The target is a DUF5076 domain-containing protein from Geodermatophilaceae: MASGEYKIKLSRDVGLVLFEWLVQHHEEDWAGVPFTHPGELGALALLTGALEKTMVESFDPRYNELLSAARDRLAPEIEPGQE

The starting binder is an antibody Fv with a heavy and a light chain: VH: QVQLPESGPRLVKPSETLSLTCSVSGEPVNTRRYSWTWIRQHPGKGLEWIGNIDYKGKTYYSPSLKTRLTISIDTSKNQFYLRLNSATAADTAVYYCARAHEAILLGGRHVITIDVWGQGTTVTVSS VL: DIVMTQSPLSLPVTPGEPASISCRSSQSLLLYDEIHFLDWYLQKPGQSPQLLIYLYLLPFSGVPDRFSGSGSGTYFTLKISRVEAEDVGVYYCMQSFQEPPTFGQGTKVEIK

In silico complex, binder last:
């Protein structure tokens, strides 16, 4: 009856950035996301819910500051302007 | 940093509409994850939540006030508003606007934490 | 609506001594077996309320470490380890677990 489960460890930065991206797309009903099968939508929805249950930062009044810092730490180095 | 001054008439006659403006400075009212909140405090009493309008323009109203209540937002003026129709003496209070961090859970549960408060404005409903 | 009941309603204190305020909710504020949606606010005389503690135990930015929150299920406590004169005012608990958000009736802390 019960299926197997994977356990995955994410840094808080990865969790924050991924969660925000998932929540934003969920709010837009995944408009413009190029799914190849509707099971992918189901998997992303379940992943979003799992992150929601573990990420207390989503309820922190400083969430926007925490998220901005996490995005900056994870972003690859980008060279200034190209023209 | 963020400031939330309230403004509007301090005296309202019974049956008229109570109207207040909150002018937001220091950030846009459409900043993601923020909800803009009205709270009141009756004389000598505690705090009562009135309602919110979120960054997407969705409103959340106290059930006891919902039939008389409108909260709206103007992103071009960076303001949000309270309109309470058919005022009575029971509406006499100090009115606060406030900023809340908002989370809407996948099951639809709406939760807030109020982290910035305006200075408050006293509104008296009297003949 | 979830009813929030504070005790005591009036709390005279002596500076330097500890103080404790309780807040009881009519329903559990627990989500996901870990998170309680209870916040504490302080309204100093002549001022607007300010956030002290959120998610029942987390101090907000700039809040002195003498303030701490705790609780379980439907019963929550705010503690001040050593009261200072600047700590006087009315303390409110608030739940945001279920709409509408509701406040306790307040606990007035004053120097005796």
């Amino acid at each position: 009856m019960a299926s197997g489960e994977y356990k995955i460890k994410l840094s808080r930065d990865v969790g924050l950035v991924l969660f925000e991206w998932l929540v934003q797309h969920h709010e837009e009903d995944w408009a413009g996301v190029p799914f190849t099968h509707p099971g992918e939508l189901g998997a992303l929805a379940l992943l979003t819910g799992a992150l929601e249950k573990t990420m207390v930062e989503s309820f922190d009044p400083r969430y926007n500051e925490l998220l901005s810092a996490a995005r900056d730490r994870l972003a690859p180095e980008i060279e200034p302007g190209q023209e | 940093q963020v400031q939330l001054p309230e403004s509007g008439p301090r005296l309202v006659k019974p049956s008229e509409t109570l109207s207040l403006t909150c002018s937001v400075s220091g950030e846009p009212v459409n900043t993601r994850r923020y909800s803009w909140t009205w709270i009141r405090q009756h004389p000598g009493k505690g705090l009562e939540w009135i309602g919110n309008i979120d960054y997407k323009g969705k409103t959340y109203y106290s059930p006891s006030l919902k039939t008389r209540l409108t909260i709206s937002i103007d992103t071009s003026k960076n303001q949000f508003y309270l309109r309470l129709n058919s005022a009575t003496a029971a509406d006499t209070a100090v009115y606060y606007c406030a900023r809340a961090h908002e989370a809407i859970l996948l099951g639809g549960r709406h939760v807030i934490t109020i982290d910035v408060w305006g200075q408050g404005t006293t509104v008296t409903v009297s003949s | 609506d979830i009813v929030m009941t504070q005790s005591p309603l009036s709390l005279p204190v002596t500076p330097g001594e500890p103080a404790s305020i309780s807040c009881r909710s009519s329903q559990s504020l627990l989500l996901y077996d870990e998170i309680h949606f209870l916040d504490w606010y302080l309204q100093k005389p002549g001022q607007s309320p300010q956030l002290l503690i959120y998610l029942y135990l987390l101090p907000f930015s700039g809040v002195p470490d003498r303030f701490s929150g705790s609780g379980s299920g439907t019963y929550f406590t705010l503690k001040i380890s050593r009261v200072e004169a600047e700590d006087v005012g009315v303390y409110y608990c608030m739940q945001s677990f279920q709409e509408p958000p509701t406040f306790g009736q307040g606990t007035k802390v004053e120097i005796k």

The site is mostly helical. One part carries the acidic target residues E20, E27 and E28, along with F19, V23 and Q24. Another runs from T48 through E52 and F59, across the loop D60, P61 and R62, to Y63 and N64. Binder residues are always marked heavy or light, and all others belong to the target. Numbering is sequential along each chain. Every structure and outcome here is computed, and none has been checked by experiment.

Trial 1 applies heavy L105I and light Y32R to the starting binder, our initial working design. The leucine rests against target E52 and F59, while the tyrosine hydrogen-bonds to E52 and touches K53. When these changes are introduced, the predicted complex is about as tight as before, so neither is kept. The isoleucine retains only F59, and the arginine bonds to the backbone of E52 and K53. Gains and losses may simply cancel.

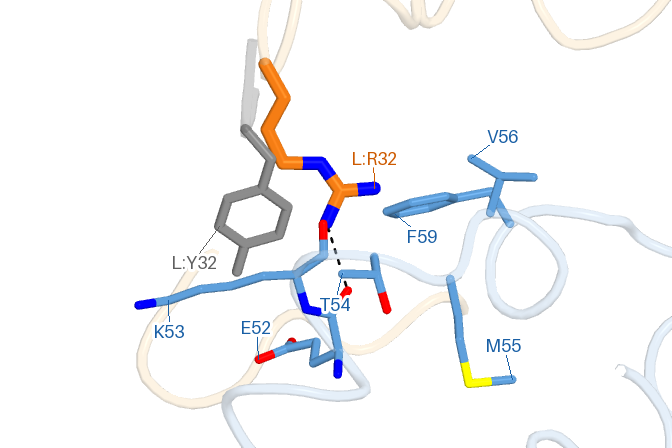
Light Y32R is shown with target E52, K53, V56 and F59, with the old side chain gray, the new one orange and the target blue. Dashes in these pictures mark polar contacts in a single prediction; the description keeps to bonds found in a majority of the models.

Trial 2 pairs heavy K56R with light E99L. The lysine only grazes target E27, and the glutamate has no steady partner on the target. The pair is predicted to improve binding and enters the working design. The contacts do not explain why, since neither position gains any. Removing a negative charge might help against an acidic site.

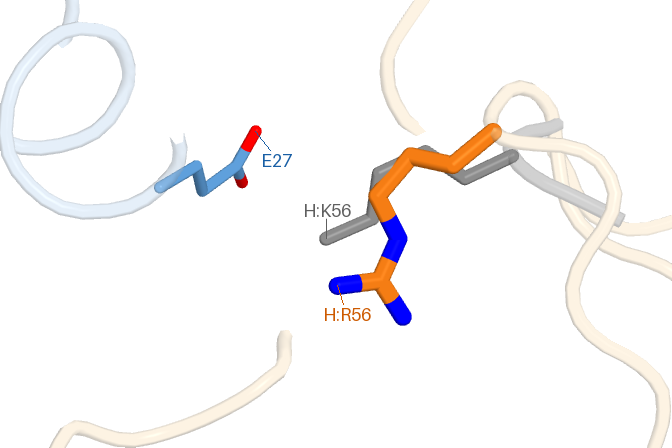
Heavy K56R is shown beside target E27.

Trial 3 is heavy R32K/D115E. The arginine forms salt bridges with target E20 and E27 and lies against Q24, while the aspartate touches P61. Compared with the working design, this variant is the weaker predicted binder and is dropped. The glutamate still touches P61, but the lysine keeps only a backbone hydrogen bond to N64, although heavy R56 picks up E27. Lysine probably cannot span neighboring carboxylates as arginine's broad guanidinium group does.

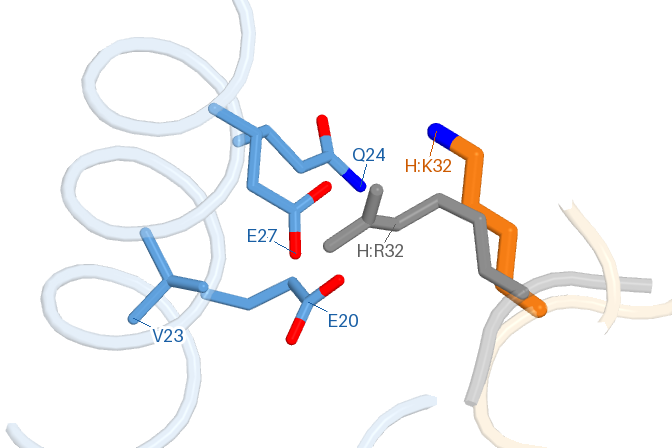
Heavy R32K is shown with target E20, V23, Q24 and E27.

Trial 4 combines heavy R56T/L105S with light Y32D/L55W. Heavy R56 brushes target E27, heavy L105 touches E52 and F59, light Y32 bonds to E52, and light L55 meets F59. With these changes the modelled complex is weaker, and the working design stands. The tryptophan spreads over V56, F59 and D60, but the threonine and aspartate make no steady contact and the serine loses E52. Shorter side chains near E52, one sharing its charge, may outweigh the added packing.

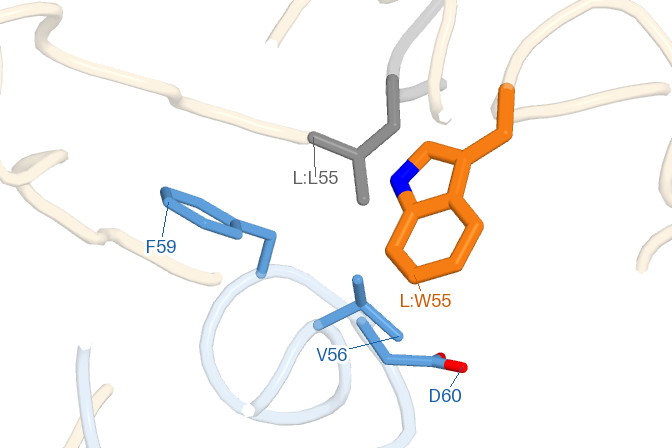
Light L55W is shown with target V56, F59 and D60.

Trial 5 brings heavy R56Y/L105H and light F37L/F60Y. Beforehand, heavy R56 skims target E27, heavy L105 meets E52 and F59, light F37 touches F59, and light F60 touches P61. The set makes the antibody bind better in the prediction, and all four are carried forward. Heavy Y56 lies against E27 and hydrogen-bonds to both E27 and E28. Nearby, heavy R32 trades E20 for E28, and heavy R33 adds a salt bridge to E27. Both light positions keep their partners, while heavy H105 scarcely reaches E52. Fuller engagement of the acidic patch is the likeliest reason, though no change is isolated.

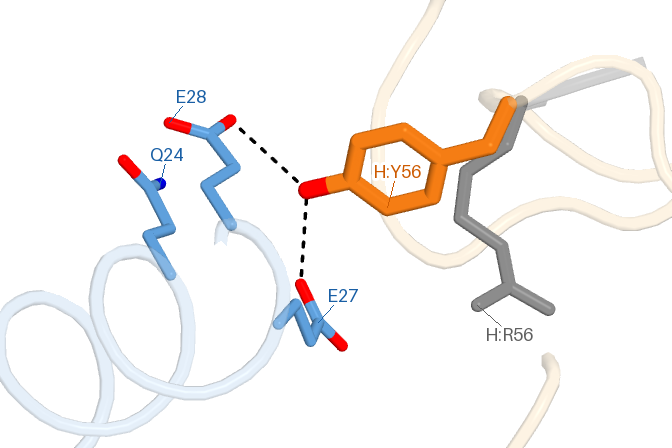
Heavy R56Y is shown with target Q24, E27 and E28.

Trial 6 tests heavy D115S and light I35T, where the aspartate rests on target P61 and the isoleucine on F59. This variant is predicted to be a far weaker binder and is set aside. It cannot be placed reliably on the target, so there are no new contacts to read. Smaller side chains may give P61 and F59 too little support, but that is conjecture.

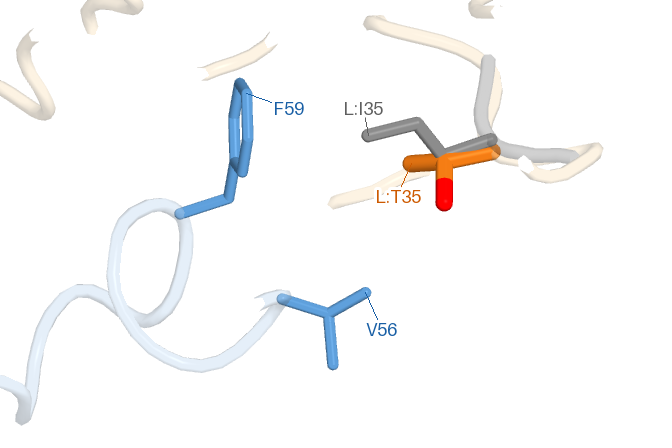
Light I35T is shown near target V56 and F59, with the variant laid onto the earlier design's pose.

Trial 7 is light I35V/Y54R. The isoleucine touches target F59, and the framework tyrosine hydrogen-bonds to D60 and R62 while lying against D60 and P61. Once the pair is introduced, the computed complex is far weaker, and neither change is kept. Again no trustworthy pose emerges. Arginine plausibly forfeits the ring's fit against the loop and puts a positive charge near R62, though the shorter valine may also matter.

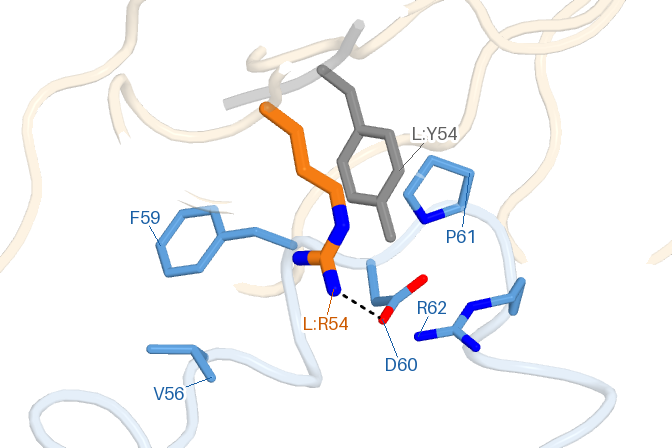
Light Y54R is shown with target V56, F59, D60, P61 and R62.

Trial 8 makes heavy R33L/L106K. The arginine bridges target E20 and E27 and touches Y63, while the leucine lies against H26, T48 and E52. These changes make predicted binding far worse and are discarded. Heavy L33 touches Y63 and N64 but cannot form salt bridges, and heavy K106 retains only its backbone bond to E52. Lost charge pairing and lost packing probably both contribute.

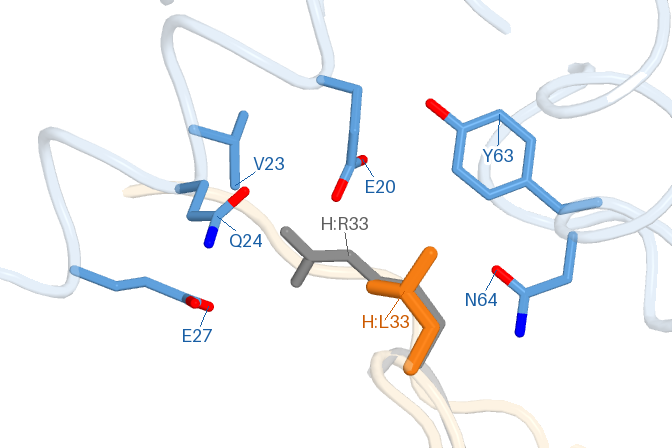
Heavy R33L is shown with target E20, E27, Y63 and N64.

Trial 9 joins heavy D115G to light P59A. The aspartate sits against target P61, and the proline just reaches R62. The variant is expected to bind more weakly than the working design, which stays. Glycine hardly meets P61, alanine has no steady contact, and heavy H101 loses its bond to the D60 backbone. Both changes free the backbone, which may loosen the binder's loops.

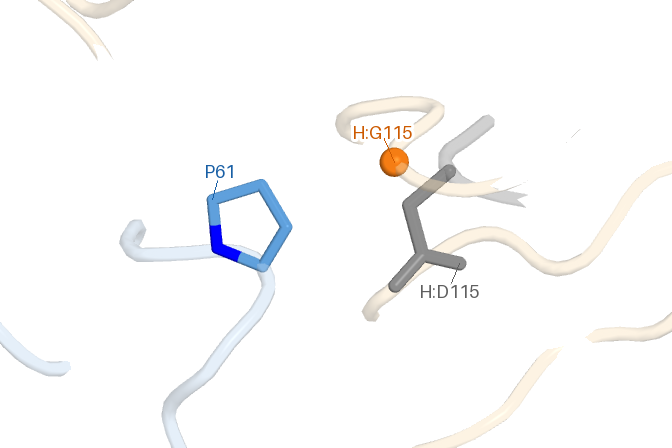
Heavy D115G is shown beside target P61.

Trial 10 is heavy Y56K/I104V. The tyrosine hydrogen-bonds to target E27 and E28, and the isoleucine nestles among F19, V23, S58 and Y63. With both in place, the predicted complex is weaker, so the pair is not adopted. Valine keeps the isoleucine's partners and adds a backbone-to-backbone hydrogen bond with S58, whereas lysine only grazes E27. That points to the lost tyrosine as the likely cost.

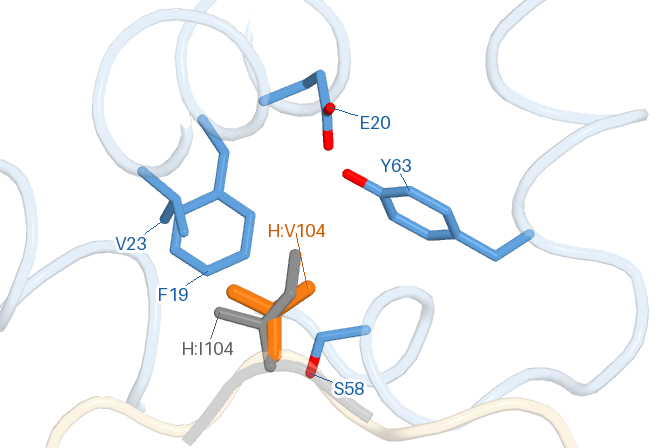
Heavy I104V is shown with target F19, V23, S58 and Y63.

Trial 11 pairs heavy I104V with light I35K. The heavy isoleucine occupies the pocket just described, and the light one touches target F59. This pair improves predicted binding and joins the working design. Valine again bonds to the S58 backbone. Lysine keeps F59 and reaches the K53 backbone, as suits a long hydrocarbon stem ending in a hydrogen-bond donor. Heavy H105 also settles against E52. Since trials 10 and 11 share the valine, their difference lies in the accompanying changes, and the valine's own worth remains uncertain.

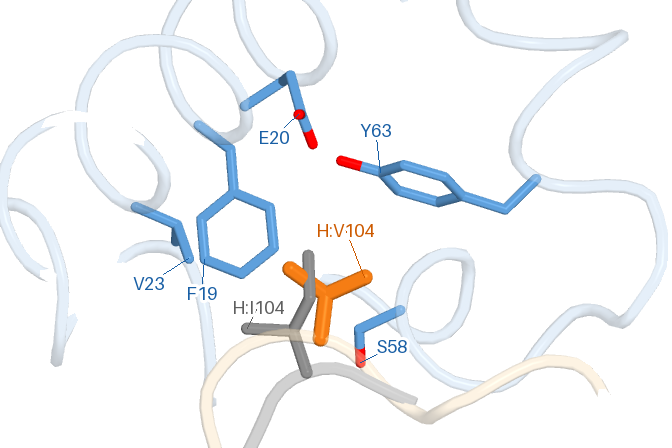
Heavy I104V is shown among target F19, E20, V23, S58 and Y63.

Trial 12 combines heavy R32N/H105N/L106Y with light S61E. Heavy R32 bridges target E27 and E28, and heavy H105 bonds to E52 while touching F19, V23 and T48. Heavy L106 now meets F59, and light S61 meets R62. The variant is the weaker binder in the model and is left behind. The tyrosine finds H26, A45 and T48, and the glutamate forms a salt bridge with R62, though close to the like-charged E65. These gains apparently cannot repay the salt bridges and packing that the two asparagines give up.

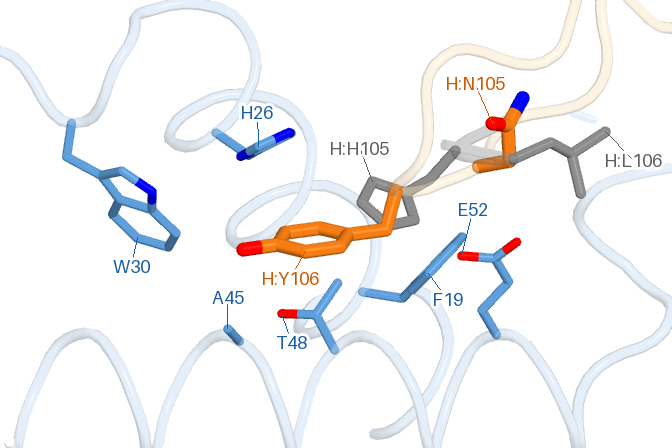
Heavy H105N/L106Y is shown with target F19, H26, A45, T48 and E52, with the old binder laid onto the new pose.

Trial 13 tests heavy D115E and light Y60I, both at positions that touch target P61. When they are introduced, the computed complex is weaker, and the working design is unchanged. Both new residues still touch P61, so the contacts offer no clear explanation. A flat aromatic ring may fit proline better than a branched chain does, or glutamate may be too long.

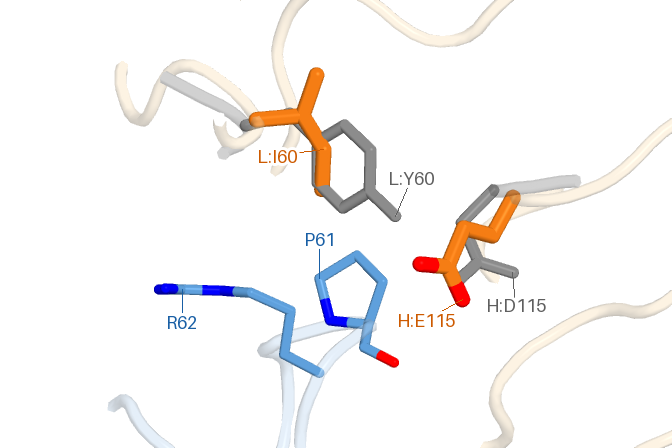
Light Y60I and heavy D115E are shown with target P61 and R62.

Trial 14 is heavy R32I/Y34V. The arginine pairs with target E27 and E28 and touches Q24, while the tyrosine lies against N64. The changes worsen predicted binding and are not retained. Isoleucine preserves the Q24 contact and the backbone bond to N64 but has no charge to offer, and valine scarcely reaches N64. Missing salt bridges are again a likely cause.

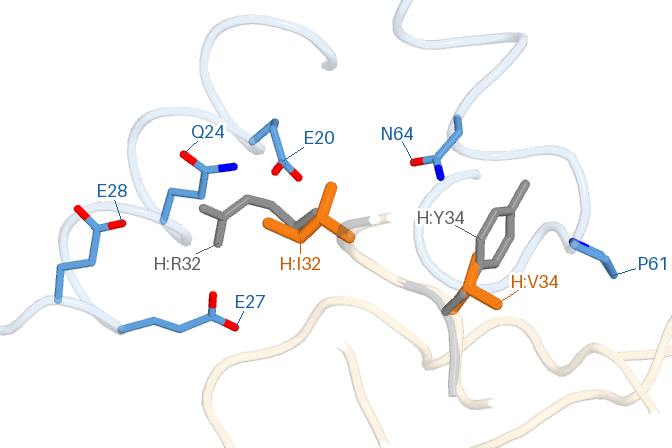
Heavy R32I/Y34V is shown with target Q24, E27, E28 and N64.

Trial 15 brings heavy R32L/R33S and light L31I/Y60R. Between them the heavy arginines pair with target E20, E27 and E28, while light L31 touches F59 and light Y60 touches P61. This variant is predicted to bind far more weakly and is dropped. Heavy L32 and heavy S33 bond only to N64, and heavy Y56 loses its bond to E27. Light I31 keeps F59, but light R60 finds no steady partner. Leaving the acidic patch without either arginine probably accounts for much of the decline.

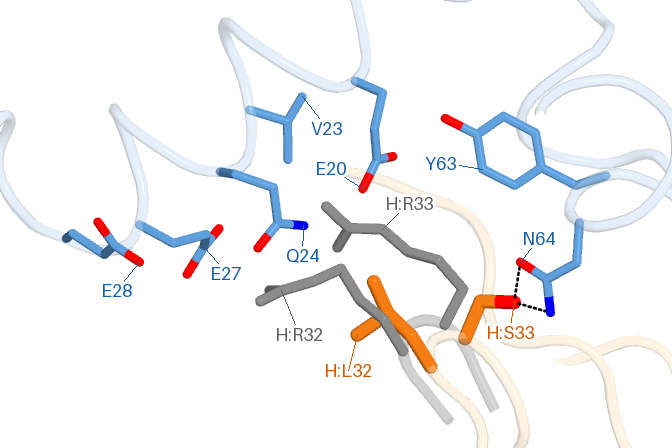
Heavy R32L/R33S is shown with target E20, E27, E28, Y63 and N64.

The best design overall is the one from trial 11, carrying heavy K56Y/I104V/L105H and light I35K/F37L/F60Y/E99L relative to the start. It is predicted to bind far better than the starting antibody, although its modelled interface is only moderately confident.

Its sequence is: VH: QVQLPESGPRLVKPSETLSLTCSVSGEPVNTRRYSWTWIRQHPGKGLEWIGNIDYYGKTYYSPSLKTRLTISIDTSKNQFYLRLNSATAADTAVYYCARAHEAVHLGGRHVITIDVWGQGTTVTVSS VL: DIVMTQSPLSLPVTPGEPASISCRSSQSLLLYDEKHLLDWYLQKPGQSPQLLIYLYLLPYSGVPDRFSGSGSGTYFTLKISRVEAEDVGVYYCMQSFQLPPTFGQGTKVEIK

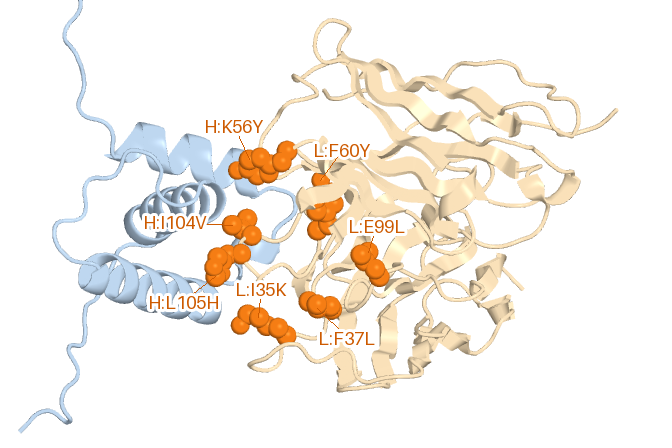
The whole final complex is shown with the target pale blue, the binder pale orange and the side chains that differ from the start as orange spheres.

The predictions favor a binder that meets target E20, E27 and E28 with arginines at heavy 32 and 33 and a hydrogen-bonding tyrosine at heavy 56. In the heavy CDR3 loop, they favor heavy H101 bonding to the S58 and D60 backbone, a branched hydrophobic residue at heavy 104 among F19, V23 and Y63, and a side chain at heavy 105, such as histidine, that reaches E52.

Target F59 is best surrounded by nonpolar surface, supplied here by heavy A103 and L106 and light L31, L37 and L55. Light K35 adds to that surface while bonding to the K53 backbone, and light Y32 bonds to E52. Around target D60 and P61, the favored residues are tyrosines at light 54 and 60 and aspartate at heavy 115.

The predictions argue against replacing either of the heavy arginines at 32 and 33, altering heavy D115, shortening light 35, or giving up the aromatic rings beside P61. Every variant that does one of these fares worse, but each carries other changes too, so the recurring patterns deserve more trust than the verdict on any single residue.